# Shaping a nanobody against a bacterial ACT domain-containing protein

The target, a bacterial ACT domain-containing protein or one domain of it: MQHNLSTIVIVGENMKSQIGVTATATQALSREKINITMISQGSSEVSIMFVINSKDEKRAIKALYETFFQK

The starting nanobody: DVQLVESGGGLVNPGGSLRLSCAASGRTFSNTIMGWFRQAPGKEREFVVAIRGSEILNDAVSLEGRFTISRDNAKNTVYLQINSLRPEDTAVYYCASARVNIAISDAQILIADYWGQGTLVTVSS

Here is the predicted structure of the unmutated complex.
Amino acid sequence: MQHNLSTIVIVGENMKSQIGVTATATQALSREKINITMISQGSSEVSIMFVINSKDEKRAIKALYETFFQK
Amino acid sequence: DVQLVESGGGLVNPGGSLRLSCAASGRTFSNTIMGWFRQAPGKEREFVVAIRGSEILNDAVSLEGRFTISRDNAKNTVYLQINSLRPEDTAVYYCASARVNIAISDAQILIADYWGQGTLVTVSS
């Protein structure tokens, strides 16, 4: 990988039944105006990968943490 | 500040086994989430399995338990045991270091920052 990219992986049992998790994560990144370069699903359907620019990594981590763990 | 070096790839027959190694150097190995990814020719990179400390994060159930991750903290090394190899397992296998684990319901969110250069596994008939 030659681009300055960071990879976010969402992993869980029965990921397909966790539609709200994927939407919530994507919405959190969108709310911070973080461009999602690519979405790739694992062949096993238990994971989803998002690729973002590394410059946005800290903001992405903060947004995901605040969305899922902090109020 | 993590440097990752994979090894153990090679040419194997279907049904065979390989054990891949990922030697980590740097300051924070014991608190780091380590994972394995792979990229088959013509496909996007995909997640295989990860480990934090001794806890396995998503043991890749969809791969029918053929992939097992383990960790030797004394050697700062993570292993991927690949059993019952099939031609579709042919790929470059990458070790990665992740720094974020966000647990929600039955899911976890990881951010992989550091990557090794990869080790090639080729499965032939």
């Amino acid at each position: 990988m030659q681009h300055n990219l960071s990879t976010i992986v969402i992993v869980g049992e029965n990921m397909k039944s966790q539609i709200g998790v994927t939407a919530t994560a994507t919405q959190a990144l969108s709310r911070e105006k973080i461009n999602i370069t690519m979405i790739s699903q694992g062949s096993s359907e238990v994971s989803i990968m998002f690729v973002i620019n590394s410059k946005d990594e800290k903001r992405a981590i903060k947004a995901l943490y605040e969305t899922f763990f902090q109020k | 500040d993590v440097q990752l070096v994979e090894s153990g790839g090679g040419l194997v027959n279907p049904g065979g086994s390989l054990r891949l190694s990922c030697a980590a150097s740097g300051r924070t190995f014991s608190n780091t989430i380590m994972g394995w990814f792979r990229q088959a020719p013509g496909k996007e990179r995909e997640f295989v399995v990860a480990i934090r400390g001794s806890e396995i994060l998503n043991d890749a159930v969809s791969l029918e338990g053929r992939f097992t991750i383990s960790r030797d903290n004394a050697k700062n090394t993570v292993y991927l045991q690949i059993n019952s190899l099939r031609p579709e397992d042919t790929a470059v296998y990458y070790c990665a270091s992740a720094r974020v684990n966000i647990a929600i319901s039955d899911a976890q969110i990881l951010i992989a920052d550091y990557w090794g250069q990869g080790t090639l596994v080729t499965v032939s008939s």

Residues are numbered sequentially along each chain, not by an antibody scheme. The site combines a target strand, Ser6 to Gly12, with a helix bearing Glu57, Ile61, Leu64, Tyr65 and Phe68. The binder's CDR3 loop pairs with the strand through backbone hydrogen bonds and lays side chains against the helix. Its framework residues Phe37 and Phe47 cover target Val9 and its neighbours.

All structures and binding effects here are computed estimates that only experiments could confirm. Each candidate carries mutations made on the template, the best binder so far.

## A107G/Q108P

Q: What would you expect A107G/Q108P, in CDR3, to do to binding?

A: Probably weaken it. In the template, binder Ala107 grazes target Val11, Gly12 and Val21, while binder Gln108 pairs backbones with Val11. The candidate cannot be placed reliably on the target. Proline lacks a backbone NH and glycine adds flexibility, so either could disturb the pairing.

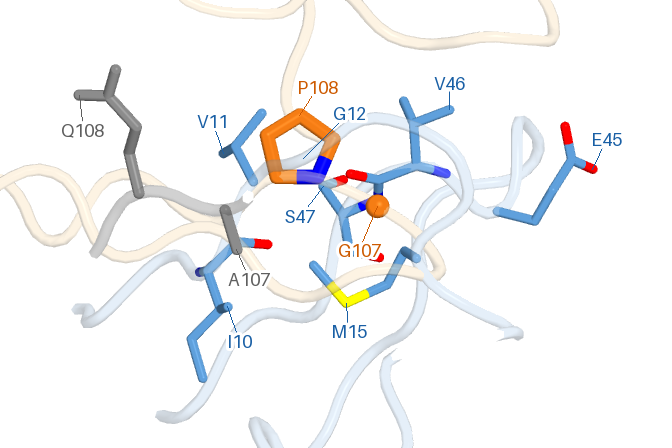
A107G/Q108P laid onto the template's pose near target Ile10, Val11 and Gly12, with old side chains gray, new ones orange and target residues blue. Throughout, dashed lines are the polar contacts of just the one model drawn; the text goes by what most predictions agree on, which may be fewer bonds.

## A112K

Q: Is A112K, further along CDR3, an upgrade over the template?

A: No, it is a predicted downgrade. Binder Ala112 shares a backbone hydrogen bond with target Thr7, and with lysine no dependable complex emerges. A long, charged side chain may be hard to accommodate where the backbones run so close.

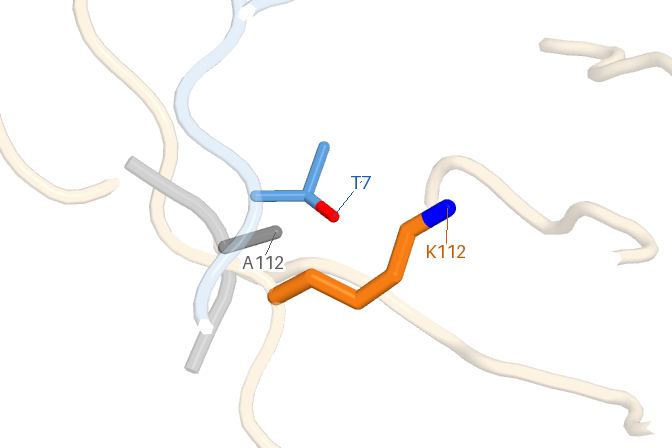
A112K beside target Thr7.

## L110T/D113H

Q: Relative to the template, would L110T/D113H in CDR3 be expected to raise or lower binding?

A: Lower it, most likely. Binder Leu110 pairs with the backbone of target Val9, and binder Asp113 sits near the like charge of target Glu57. Histidine should ease that repulsion, yet the candidate's position is too uncertain to show which mutation does the harm.

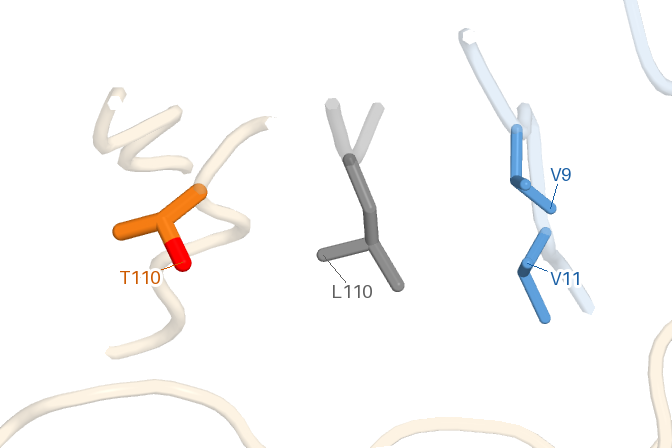
L110T laid onto the template's pose near target Val9 and Val11.

## I111V

Q: What do you expect I111V in CDR3 to do to binding, if anything?

A: Probably nothing. Binder Ile111 rests against target Ile8, Glu57 and Ile61, and the shorter valine gives up Ile8. Nearby binder residues lose some packing but gain contact with target Phe69, which may compensate. The starting design remains the template.

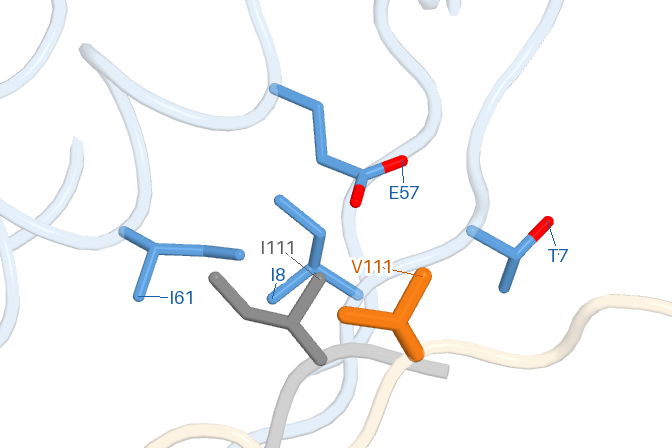
I111V among target Ile8, Glu57 and Ile61.

## A107F

Q: Does A107F in CDR3 count as an upgrade?

A: Yes, a predicted upgrade. Where binder Ala107 only skims the surface, phenylalanine reaches target Ile10 and Phe68. The ring plausibly fills hydrophobic space between strand and helix. Elsewhere, binder Trp115 gains target Met1, and binder Ile102 loses target Phe69. This candidate becomes the template.

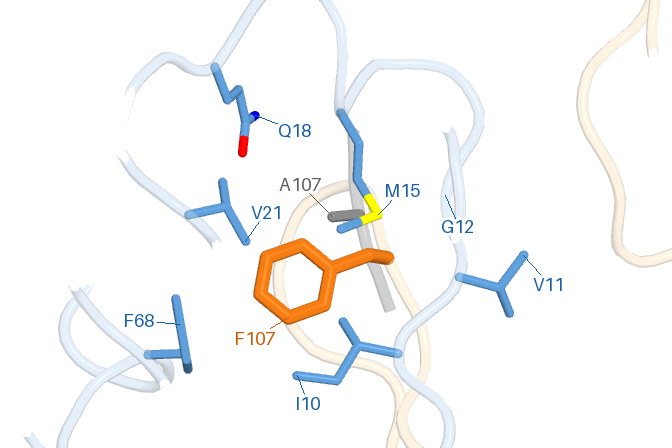
A107F among target Ile10, Val21 and Phe68.

## F29S/D113F

Q: Is F29S/D113F, in CDR1 and CDR3, predicted to raise or lower binding?

A: Raise it greatly, most likely. Binder Asp113 has no stable partner in this template, whereas Phe113 lies against target Thr7 and Val9. Binder Ala112 also gains contact with target Glu57. Binder position 29 makes no lasting contact before or after, so the new ring covering the strand is the likelier cause. Both mutations are carried forward.

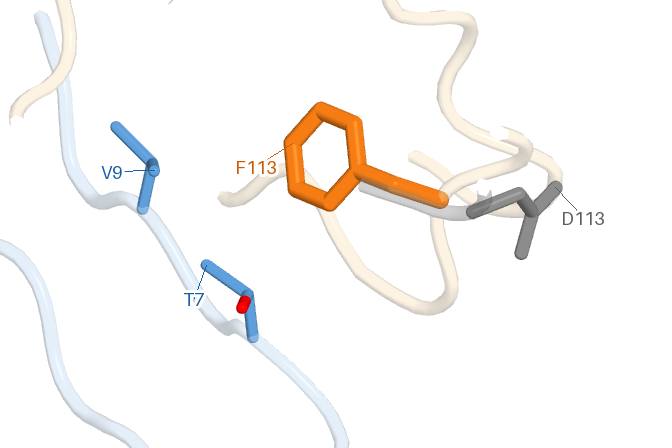
D113F beside target Thr7 and Val9.

## I102F/A103R/D106G/A112G

Q: Tell me what you would expect of I102F/A103R/D106G/A112G, all in CDR3.

A: Stronger binding is predicted. Binder Phe102 meets target Leu64 and Tyr65, as isoleucine does, while position 103 still has no steady partner. Binder Gly106 gives up aspartate's hydrogen bond to target Gln18. Binder Gly112 keeps the backbone bond to target Thr7 but leaves Glu57. These contacts do not explain the gain or single out a mutation. All four enter the template.

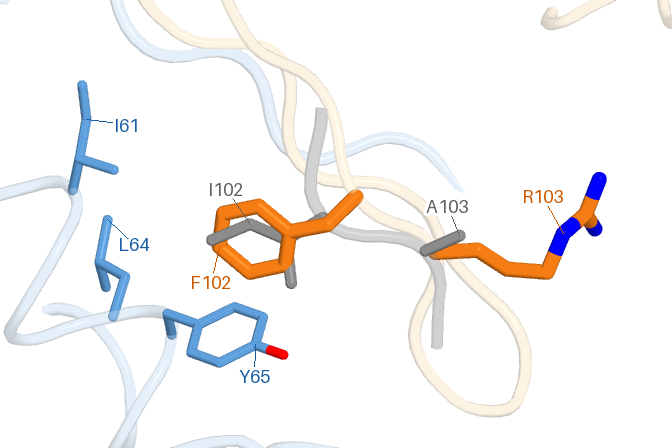
I102F and A103R with target Ile61, Leu64 and Tyr65.

## F113T

Q: Is F113T in CDR3 an upgrade over the template?

A: No, it is a large predicted downgrade. Binder Phe113 covers target Thr7 and Val9, while threonine only brushes Thr7. Because this mutation comes alone, it supports the inference that a broad hydrophobic side chain here drives the earlier gain from F29S/D113F.

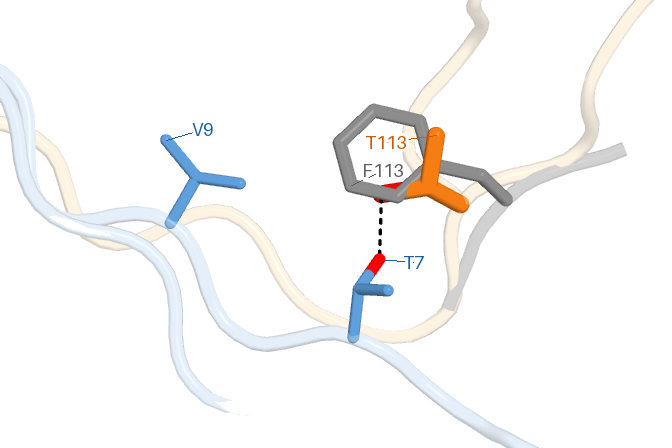
F113T beside target Thr7 and Val9.

## D59G

Q: Would D59G in CDR2 be expected to raise or lower binding?

A: Neither; it is expected to leave binding unchanged. Binder Asp59 hydrogen-bonds to target Ser44 and Ser47 and leans on Val46. Glycine loses those bonds, while binder Leu63 picks up Val46. Such polar contacts may be worth little more than the bonds to water they replace. The template keeps Asp59.

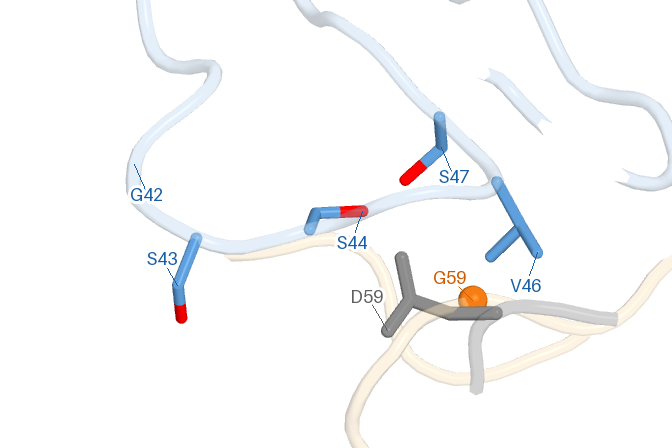
D59G near target Ser44, Val46 and Ser47.

## R99L/F107S/L110F/I111F

Q: What is R99L/F107S/L110F/I111F in CDR3 expected to do to the strength of binding?

A: Probably weaken it severely. Binder Arg99's salt bridge to target Glu57 disappears, and binder Ser107 keeps target Val21 but loses Ile10 and Phe68. Binder Phe110 adds packing on target Val9 and Val11, and Phe111 retains target Ile8 and Ile61, yet binder Gly112 loses its backbone bond to target Thr7. The rings may crowd the strand pairing, although the lost salt bridge and packing could matter as much.

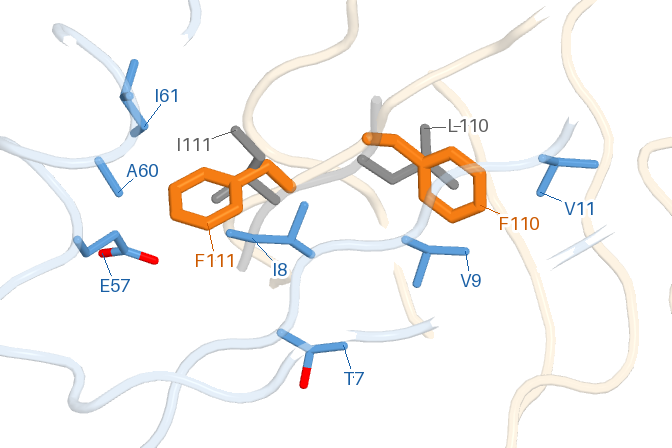
L110F and I111F among target Ile8, Val9, Val11 and Ile61.

## F102Y

Q: Would you call F102Y in CDR3 an upgrade?

A: No, it is predicted to be a sideways move. Binder Tyr102 keeps the ring's contacts with target Leu64 and Tyr65, adding Phe69 and a hydrogen bond to the Ile61 backbone. The cost of taking the hydroxyl out of water may cancel those gains. Phe102 stays.

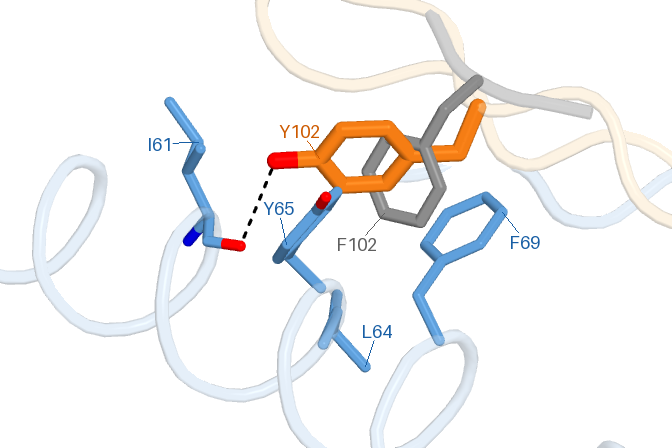
F102Y among target Ile61, Leu64, Tyr65 and Phe69.

## F102R/I111P

Q: Relative to the template, would F102R/I111P in CDR3 be predicted to raise or lower binding?

A: Lower it sharply, most likely. Binder Phe102 rests on target Leu64 and Tyr65, and binder Ile111 on target Ile8 and Ile61. The candidate finds no convincing arrangement. Arginine brings charge to a hydrophobic patch and proline suits strands poorly, so either could be responsible.

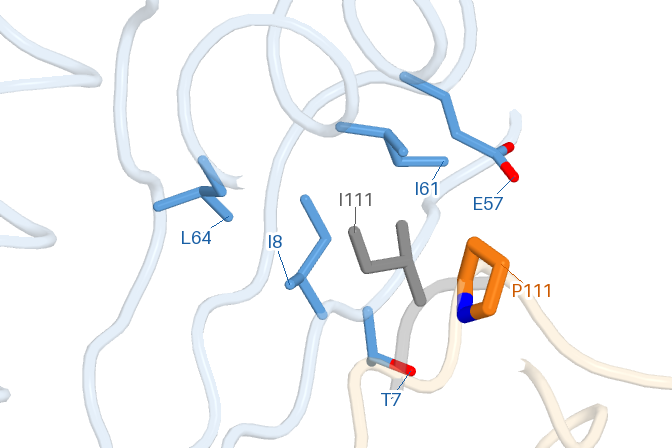
I111P near target Ile8, Glu57 and Ile61.

## D59L/F107T/L110A/F113W

Q: What effect, if any, would you expect from D59L/F107T/L110A/F113W, spanning CDR2 and CDR3?

A: Probably none overall. Binder Leu59 loses aspartate's contacts. Binder Thr107 retains target Val21 but trades Ile10 and Phe68 for Gly12 and a hydrogen bond to Ser17. Binder Ala110 preserves the backbone bond to target Val9, and Trp113 still covers target Thr7 and Val9. New hydrogen bonds from binder Asn58 and Ser62 to target Ser44 and Ser43, respectively, may offset the losses. The template stands.

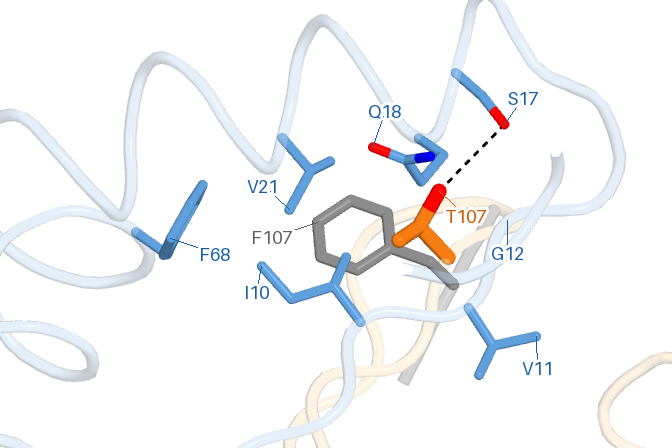
F107T among target Gly12, Ser17, Val21 and Phe68.

## D59S/F107I

Q: Is D59S/F107I, again in CDR2 and CDR3, an upgrade?

A: No, the prediction is a sideways move. Binder Ser59 only skims aspartate's former partners, and binder Ile107 holds target Val21 and Phe68 without reaching Ile10. This suggests that Asp59 is dispensable and that position 107 can manage without a ring. Neither mutation is kept.

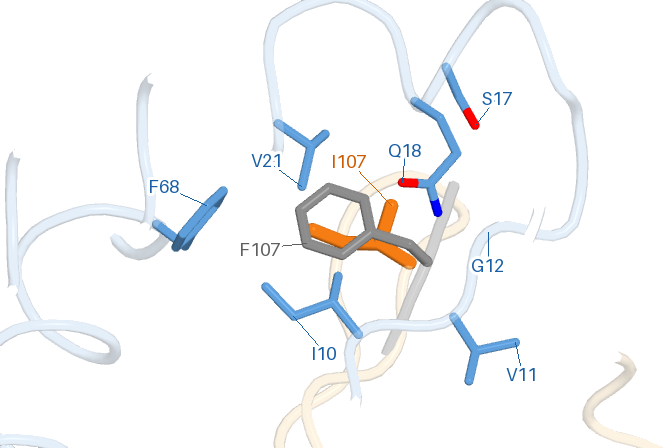
F107I among target Ile10, Val21 and Phe68.

## R99I/F102Y/G106A/L110Y

Q: Would R99I/F102Y/G106A/L110Y in CDR3 be expected to move binding up or down?

A: Far down, most likely. In the template, binder Arg99 pairs with target Glu57, Phe102 lies on the target helix, Gly106 grazes target Gly12 and Glu13, and Leu110 bonds to target Val9's backbone. The candidate yields no trustworthy complex for comparison. F102Y alone appears harmless, so losing the positive charge or adding bulk at 110 is a plausible cause, though G106A cannot be excluded.

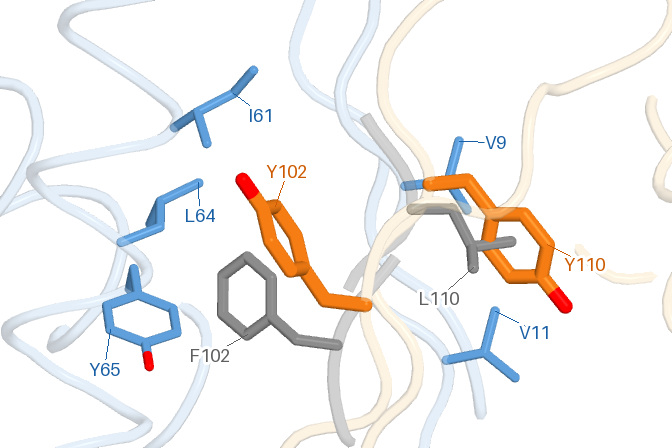
L110Y and F102Y with target Val9, Val11, Leu64 and Tyr65.

## L57M

Q: What would you expect L57M in CDR2 to do to binding?

A: Probably nothing. Binder Leu57 hardly reaches target Val11, while the flexible methionine settles against it. Binder Phe47 already contacts that valine, perhaps leaving little to gain. Leu57 stays.

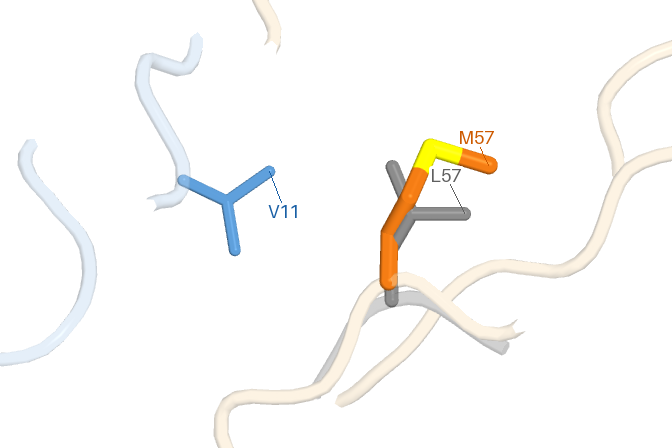
L57M beside target Val11.

## T28S/S105G/G112V/F113D

Q: Is T28S/S105G/G112V/F113D, in CDR1 and CDR3, an upgrade over the template?

A: No, it is a steep predicted downgrade. Binder positions 28 and 105 have no lasting target contact either way. Binder Val112 keeps the backbone bond to target Thr7 and adds packing there, but Asp113 abandons target Thr7 and Val9. Binder Val100 and Ile109 also lose target Ile61 and Phe68, respectively. Given F113T, the missing ring is the leading suspect.

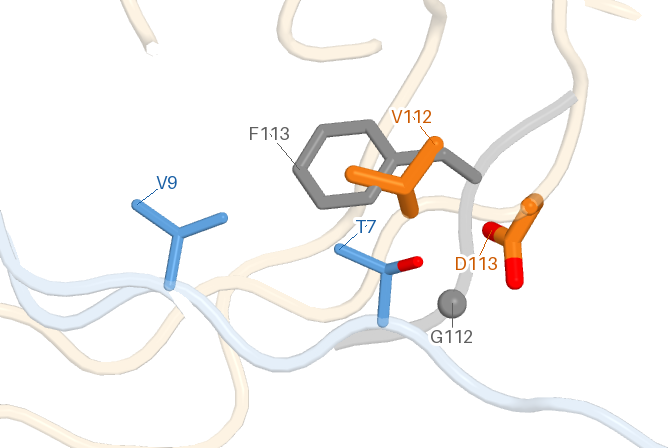
G112V and F113D near target Thr7 and Val9, with the template laid onto the candidate's pose.

## What this target wants from a binder

The best design carries F29S/I102F/A103R/D106G/A107F/A112G/D113F. It is predicted to bind far better than the starting nanobody, with a confidently modelled interface.

Its sequence: DVQLVESGGGLVNPGGSLRLSCAASGRTSSNTIMGWFRQAPGKEREFVVAIRGSEILNDAVSLEGRFTISRDNAKNTVYLQINSLRPEDTAVYYCASARVNFRISGFQILIGFYWGQGTLVTVSS

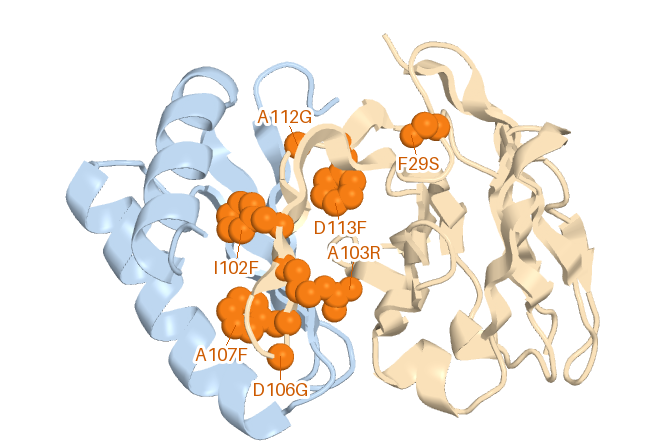
The whole final complex, with the target pale blue, the binder pale orange and side chains that differ from the start as orange spheres.

The predictions favor a CDR3 that pairs with the target strand, joining the backbones of binder positions 108, 110 and 112 to target Val11, Val9 and Thr7. The clearest side-chain preferences are a large aromatic at binder 113, over target Thr7 and Val9, and more reach than alanine offers at binder 107. Phenylalanine serves at both, while tryptophan at 113 and isoleucine or threonine at 107 are tolerated alongside other mutations.

Hydrophobic binder residues at 100, 102, 104, 109 and 111 cover the target helix, and framework Phe37 and Phe47 cover the target's strands. The favored designs also keep binder Arg99 opposite target Glu57 and a small residue at binder 112. The CDR2 mutations tried at 57 and 59 appear to matter little.

The predictions argue against small polar residues at binder 113 and lysine at 112. Less firmly, because these mutations come in groups, they discourage proline in the paired stretch, aromatic bulk at 110, charge at 102 and loss of the Arg99 salt bridge.